# Fitting a nanobody to a DUF7673 family protein

This site on a DUF7673 family protein from Mesorhizobium poses a familiar chemical problem: its helices present nonpolar side chains right beside charged ones. A binder has to cover the greasy surface without stripping water from charges that it cannot pair.

Target sequence: MTRIEHEQPTFAADCLAVVRLFLVAEQDTSASRVVTNFLPAWWNAGSLGGFDPTDLWHLDHCNTNDVVGLISLIGETRFYPDAFEPRDRVVARIRTWRPHVSGGLEH

Starting nanobody: QVQLQESGGGLVQAGGSLRLSCKASGILFSRSLTTWYRQAPGKERELVALIYSERFLNTVDSVKGRFTISRDNVQNTVYLEMNNLKPEDTAVYYCNAADLDTDREYWGQGTQVTVSS

Predicted starting complex, target first:
Amino acid sequence: MTRIEHEQPTFAADCLAVVRLFLVAEQDTSASRVVTNFLPAWWNAGSLGGFDPTDLWHLDHCNTNDVVGLISLIGETRFYPDAFEPRDRVVARIRTWRPHVSGGLEH
Amino acid sequence: QVQLQESGGGLVQAGGSLRLSCKASGILFSRSLTTWYRQAPGKERELVALIYSERFLNTVDSVKGRFTISRDNVQNTVYLEMNNLKPEDTAVYYCNAADLDTDREYWGQGTQVTVSS
């Protein structure tokens, strides 16, 4: 770990990792396509599609570490993406990425 | 040196309102994830609200509709507007900033909010 942190940095650092990934998802790159696959899976993998772990091969080291932080957050908190932005915004992003899916956007 | 200073706490009757402020020096809130936490006596610290931008902000369900988070980039200050306060909102409220550029995290000293019934 190369960051200067207080003694228990996990929640804030993991939240910042999520913010960085949301910013990546707004780009049009191979990295952004990875993020647009895992955000719908995080919301509802059964209806919206799962996440292929080999997609991580398209990320640089920093973005890969951010995905690790996100996974840690999910495991510890059971948050969904709407913990970080309003639900209607989450749904709008998913509709952009999955325009052919008619269900699975509820929580 | 980075400093966060909370203000605006106090004693208020149930149903009342307060506005908390967190003013920063040494970092920019426009480049930070800013989070309000609270800790009631005998309880663990809990998330209340967060803001990164006008498009990336939220409040937790227990305060939704009553609390609003906002930011003034010119004054480098984040606000928590608290309305319809309840005794269960009684806690020390803490401002936290995580700098997007450095990944460093900073805490304020906290401000007491007490809501009497």

All structures and binding changes here are computed, not measured. Each candidate is built on the best design so far, called the reference, and compared with it. Mutations are always in the nanobody, and numbering runs sequentially along each chain rather than following an antibody scheme.

## The CDR2 and CDR3 contacts

Phe56Gln replaces a CDR2 ring that rests against target Phe22. It is expected to reduce affinity sharply. No reliable pose emerges, but a polar amide is plausibly a poor partner for this nonpolar patch.

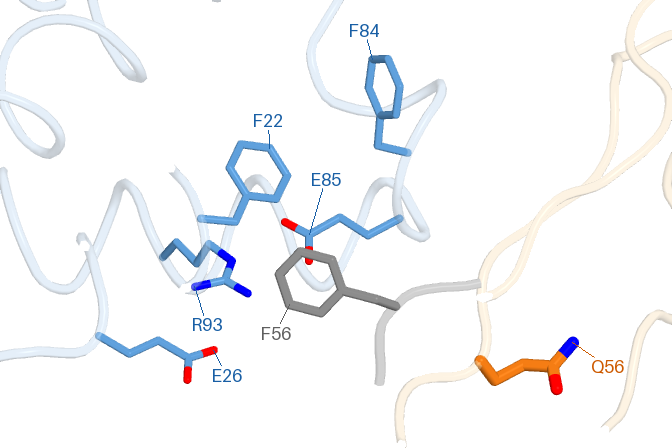
Phe56Gln overlaid on the reference pose near target Phe22 and Phe84, with the old side chain gray, the new one orange and target residues blue. Here and below, any dashes link polar atoms that lie close in one sampled model; only those that persist from model to model count as bonds in the text.

Ala98Pro and Glu105Ile come together in CDR3, where the alanine grazes target Leu16 and the glutamate lies against target Ala12. The calculation strongly disfavors the pair and cannot place it confidently. Proline may distort the loop, though either mutation could be responsible.

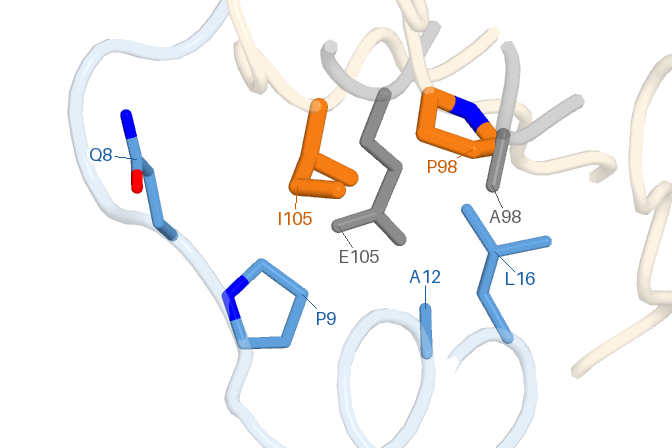
Ala98Pro and Glu105Ile near target Ala12 and Leu16.

Phe56Leu with Asn58Pro changes both the ring on target Phe22 and an amide that hydrogen-bonds to the target's Asp82 backbone and touches Ala83. This candidate is predicted to bind worse. Its geometry is uncertain, but leucine offers less surface and proline cannot donate that hydrogen bond, so both may contribute.

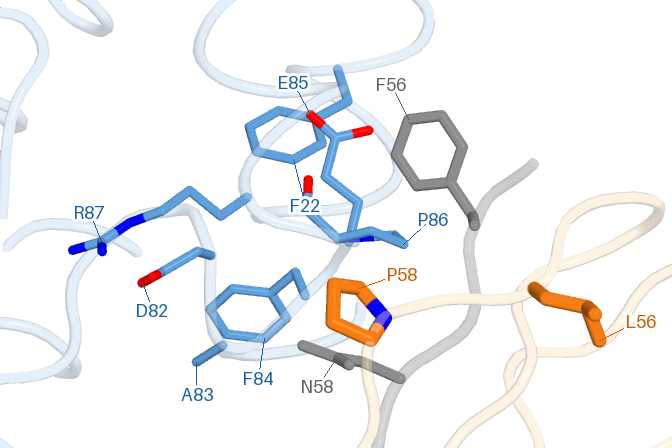
Phe56Leu and Asn58Pro overlaid on the reference pose near target Phe22, Asp82 and Ala83.

Asp103Tyr and Glu105Asn replace two CDR3 acids, the first salt-bridged to target Arg20 and the second touching target Ala12. The combination is predicted to be very damaging. With no dependable pose, the lost charge pair is a suspect rather than an isolated cause.

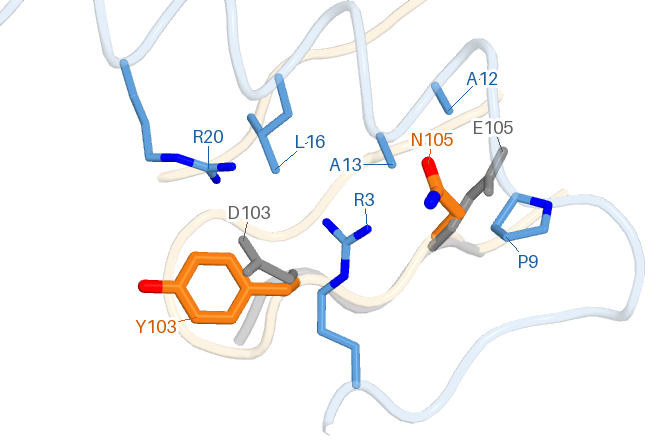
Asp103Tyr and Glu105Asn overlaid on the reference pose near target Ala12 and Arg20.

Asp103Glu lengthens the acid paired with target Arg20. It is predicted to be tolerated, with no real gain, so the reference stays. Glutamate keeps the salt bridge and reaches target Leu16. The pose also shifts: binder Arg55 pairs with target Glu26 and binder Asn58 bonds to the target's Glu85 backbone, while framework Tyr37 and Leu47 leave target Phe11. These changes may cancel out.

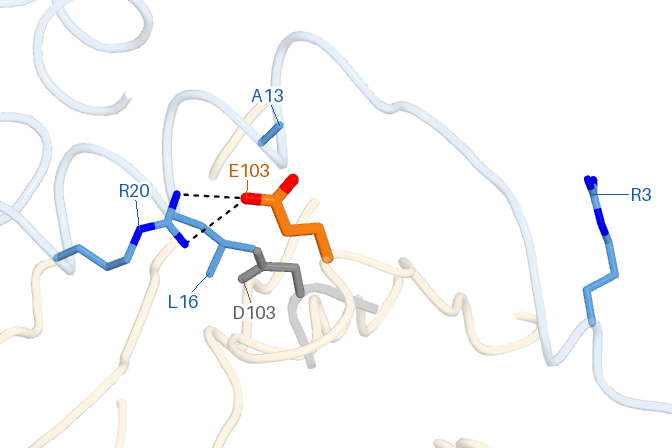
Asp103Glu beside target Leu16 and Arg20.

Ala98Val enlarges the side chain that only just reaches target Leu16. The calculation disfavors it. Valine meets target Ala12 and Ala13, and binder Asn58 gains a bond to the target's Glu85 backbone, but framework Leu47 loses target Phe11. The added bulk may nudge the nanobody into a poorer overall fit.

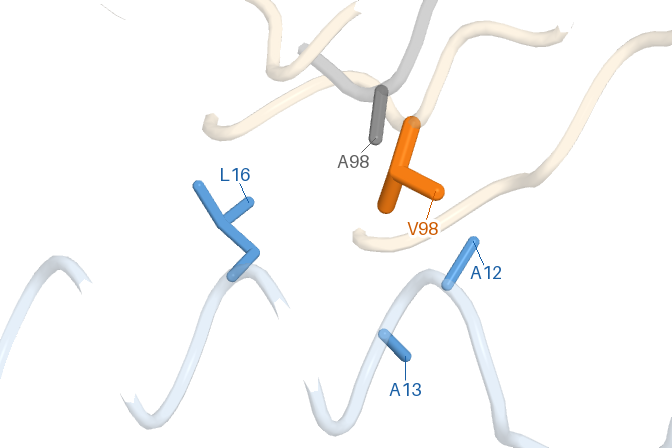
Ala98Val among target Ala12, Ala13 and Leu16.

Asn58Val changes only the amide that contacts target Ala83 and the Asp82 backbone. Affinity is expected to fall. The pose is unresolved, but valine's side chain cannot hydrogen-bond, which suggests that a donor is useful here.

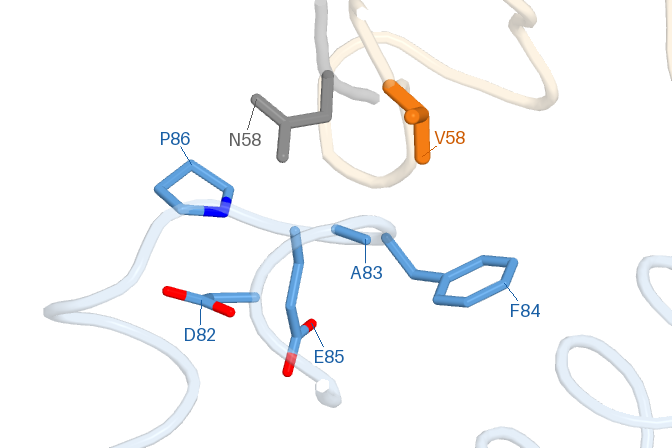
Asn58Val beside the target stretch from Asp82 to Pro86.

Asp103Phe puts a ring in place of the acid facing target Arg20. The candidate is predicted to bind much worse and has no trustworthy pose. Since glutamate is tolerated, losing the negative charge is a likely cause, although the ring's bulk could also matter.

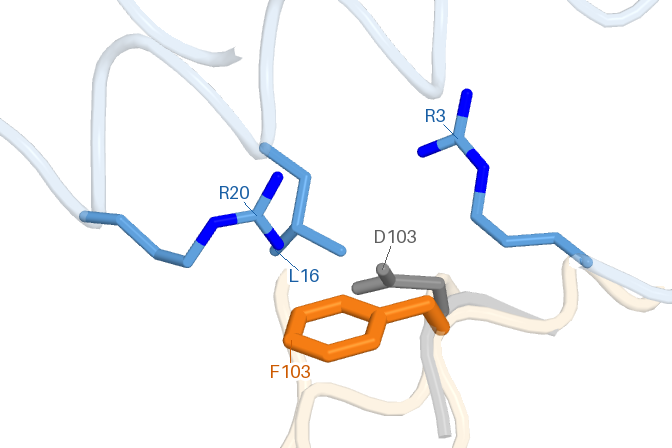
Asp103Phe overlaid on the reference pose near target Leu16 and Arg20.

## CDR1 against the helix

Leu33Val shortens the CDR1 side chain lying on target Cys15 and Leu16. Predicted affinity is essentially unchanged, and the mutation is not kept. Valine holds both contacts, and changes elsewhere seem to balance. Target Phe11 trades binder Tyr37 for Leu50, while target Ala12 trades binder Glu105 for Ala98, which also settles against target Leu16.

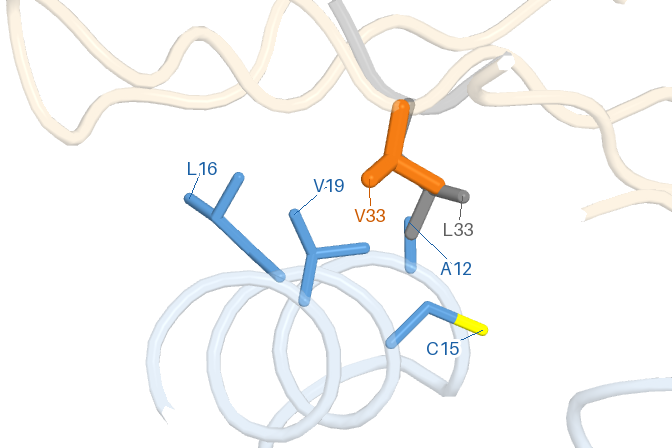
Leu33Val facing target Cys15 and Leu16.

Leu33Ile reshapes the same contact with target Cys15 and Leu16, while Arg55Lys swaps a CDR2 cation sitting near the like-charged target Arg89. Together they are expected to reduce affinity. No convincing pose results, and the contacts do not explain why two such conservative mutations cost anything.

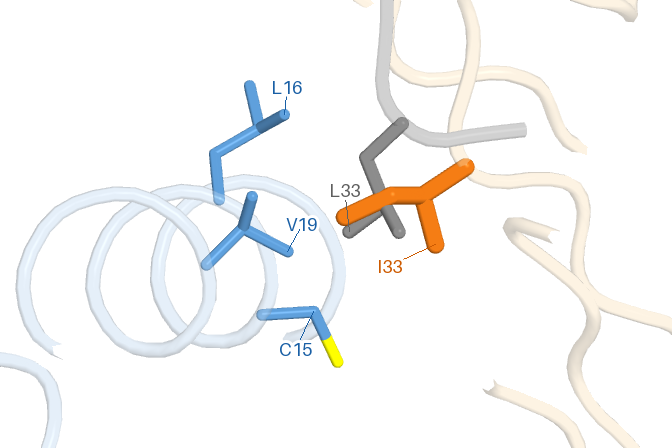
Leu33Ile near target Cys15, Leu16 and Val19.

## The Phe84 region and Arg20 on the target

Leu57Phe enlarges a CDR2 residue that only brushes target Phe84, Glu85 and Pro86. It is predicted to bind better and becomes the reference. The ring lies against target Pro86, and the residue's backbone hydrogen-bonds to that of target Phe84. Binder Arg55 gains a salt bridge to target Glu26, and binder Phe56 and Ala98 pick up target Glu85 and Leu16, respectively. Aromatic rings often sit well on proline, and this one may help seat the whole loop.

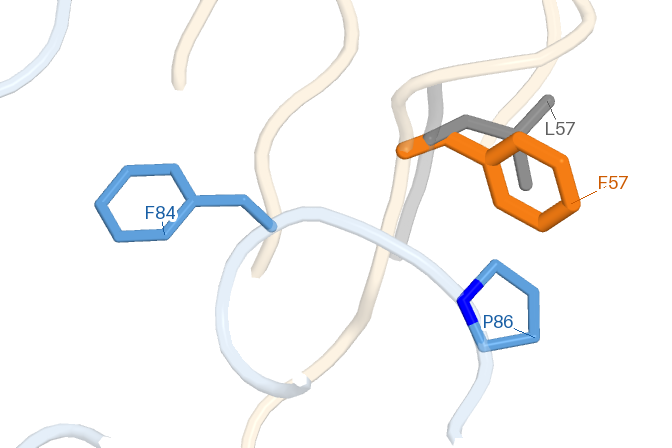
Leu57Phe beside target Phe84 and Pro86.

On this new reference, Phe56His replaces the ring touching target Phe22 and Glu85, and Asn58Tyr replaces the amide that meets target Ala83 and bonds to the Asp82 and Glu85 backbones. The pair is heavily disfavored by the calculation, with no settled pose. Added polarity at 56 and added bulk at 58 are both plausible causes.

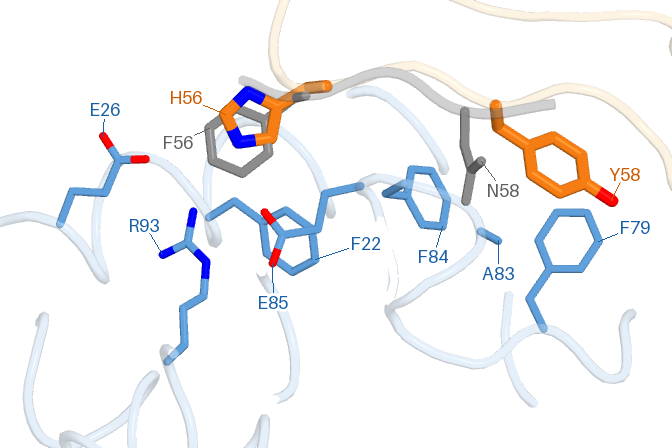
Phe56His and Asn58Tyr near target Phe22, Ala83 and Glu85.

Asp103Glu returns, now alongside binder Phe57, again lengthening the partner of target Arg20. Predicted binding stays about level, so aspartate remains. The salt bridge survives and a contact with target Leu16 appears, suggesting that charge matters more here than reach.

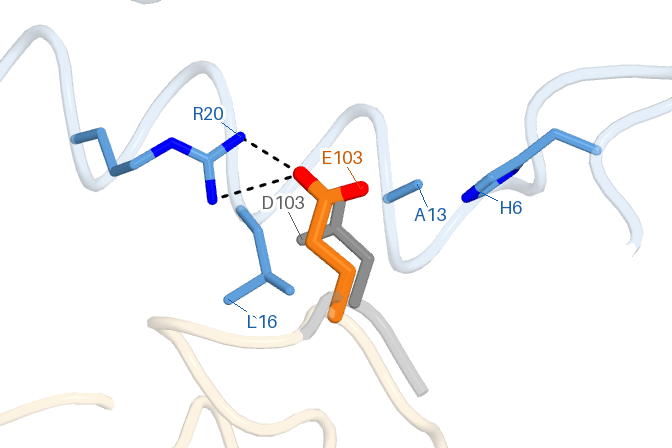
Asp103Glu with target Ala13, Leu16 and Arg20.

Phe56Met exchanges the ring on target Phe22 and Glu85 for a flexible thioether. It is expected to enhance affinity greatly and is carried forward with Phe57. Methionine contacts target Val19, Phe22 and Phe84 together. Binder Leu33 and Leu100 also reach target Val19, and binder Asp103 meets target Leu16. A pliable nonpolar chain probably fits this patch more closely than a rigid ring, whereas glutamine offers similar flexibility with unsuitable polarity.

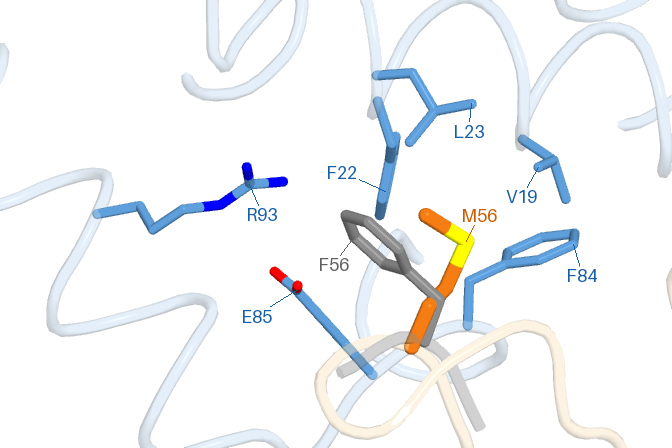
Phe56Met among target Val19, Phe22 and Phe84.

## Either side of target Val19

Tyr52Ile replaces a CDR2 ring now covering target Val19 and Leu23, and Ala98Leu enlarges the residue against target Leu16. This candidate is predicted to bind far worse and cannot be positioned reliably. Crowding at 98 would agree with the valine result, but losing the tyrosine may matter as much.

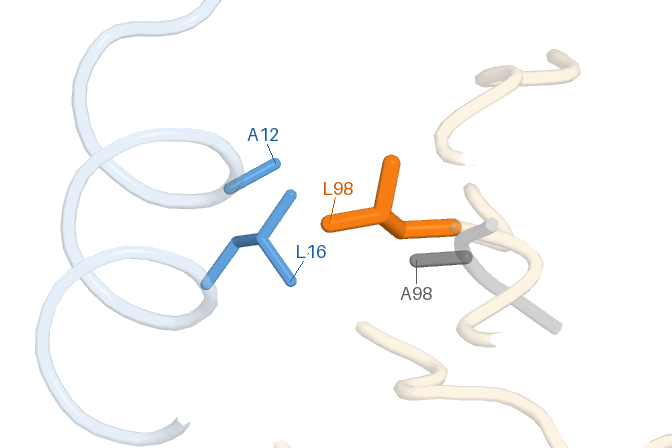
Ala98Leu near target Ala12 and Leu16.

Arg55Asp reverses a charge that pairs with target Glu26, at a residue that also touches and hydrogen-bonds to target Arg89 despite their like charges. Alongside it, Met56Trp enlarges the residue on target Val19, Phe22 and Phe84. The pair is predicted to be severely damaging. Asp55 hardly reaches the target, and the salt bridge is gone. Tryptophan keeps methionine's partners and adds target Val18, while binder Leu47 and Glu105 gain target Phe11 and Thr10, respectively. However, binder Leu33 and Leu100 lose target Val19, and binder Tyr52 loses target Leu23. The large ring may prop the interface open, though its effect cannot be separated from the charge reversal.

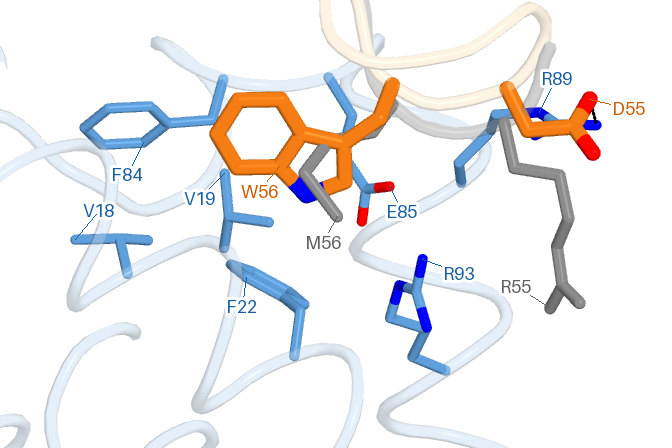
Arg55Asp and Met56Trp near target Val19, Phe22, Phe84 and Arg89.

Asn58Ser shortens the residue that now leans on target Glu85 and bonds to the Asp82 and Glu85 backbones. With it, Leu100Ile reshapes a CDR3 contact with target Val19 and Arg20. The combination is predicted to be advantageous, and both mutations are kept. Serine retains the bond to target Asp82, gives up Glu85 and sits against Ala83 and Phe84. Isoleucine trades target Val19 for Leu16 while preserving the packing and backbone hydrogen bond with target Arg20. Either could improve the fit, and neither is tested alone.

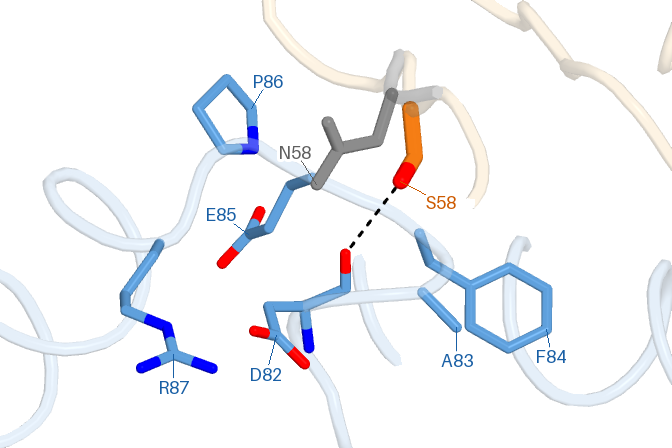
Asn58Ser beside target Asp82, Ala83 and Phe84.

## The interface as a whole

The best design carries Phe56Met, Leu57Phe, Asn58Ser and Leu100Ile. It has a confidently modelled interface and is predicted to bind far better than the starting nanobody.

Final sequence: QVQLQESGGGLVQAGGSLRLSCKASGILFSRSLTTWYRQAPGKERELVALIYSERMFSTVDSVKGRFTISRDNVQNTVYLEMNNLKPEDTAVYYCNAADIDTDREYWGQGTQVTVSS

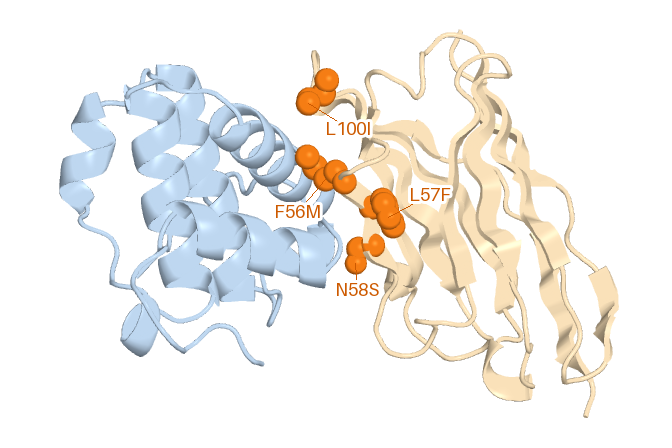
The final complex, with the target pale blue, the binder pale orange and side chains that differ from the start as orange spheres.

The predictions favor a nonpolar center built around CDR2. The clearest evidence supports flexible methionine at binder position 56, against target Val19, Phe22 and Phe84, and phenylalanine at 57, against target Pro86. Position 58 appears to want a compact hydrogen-bond donor for the target's Asp82 backbone. Aliphatic side chains at binder positions 33 and 100, together with Tyr52, cover the helix around target Val19, while framework Tyr37, Leu47 and Leu50 meet the target's phenylalanines.

Around that center, the calculation favors an acid of either length at 103 for target Arg20, and keeping alanine at 98. Arginine at 55 is worth retaining for target Glu26, although it is never changed alone. The predictions argue against a polar side chain at 56, a nonpolar one at 58, extra bulk at 98 and an aromatic ring at 103.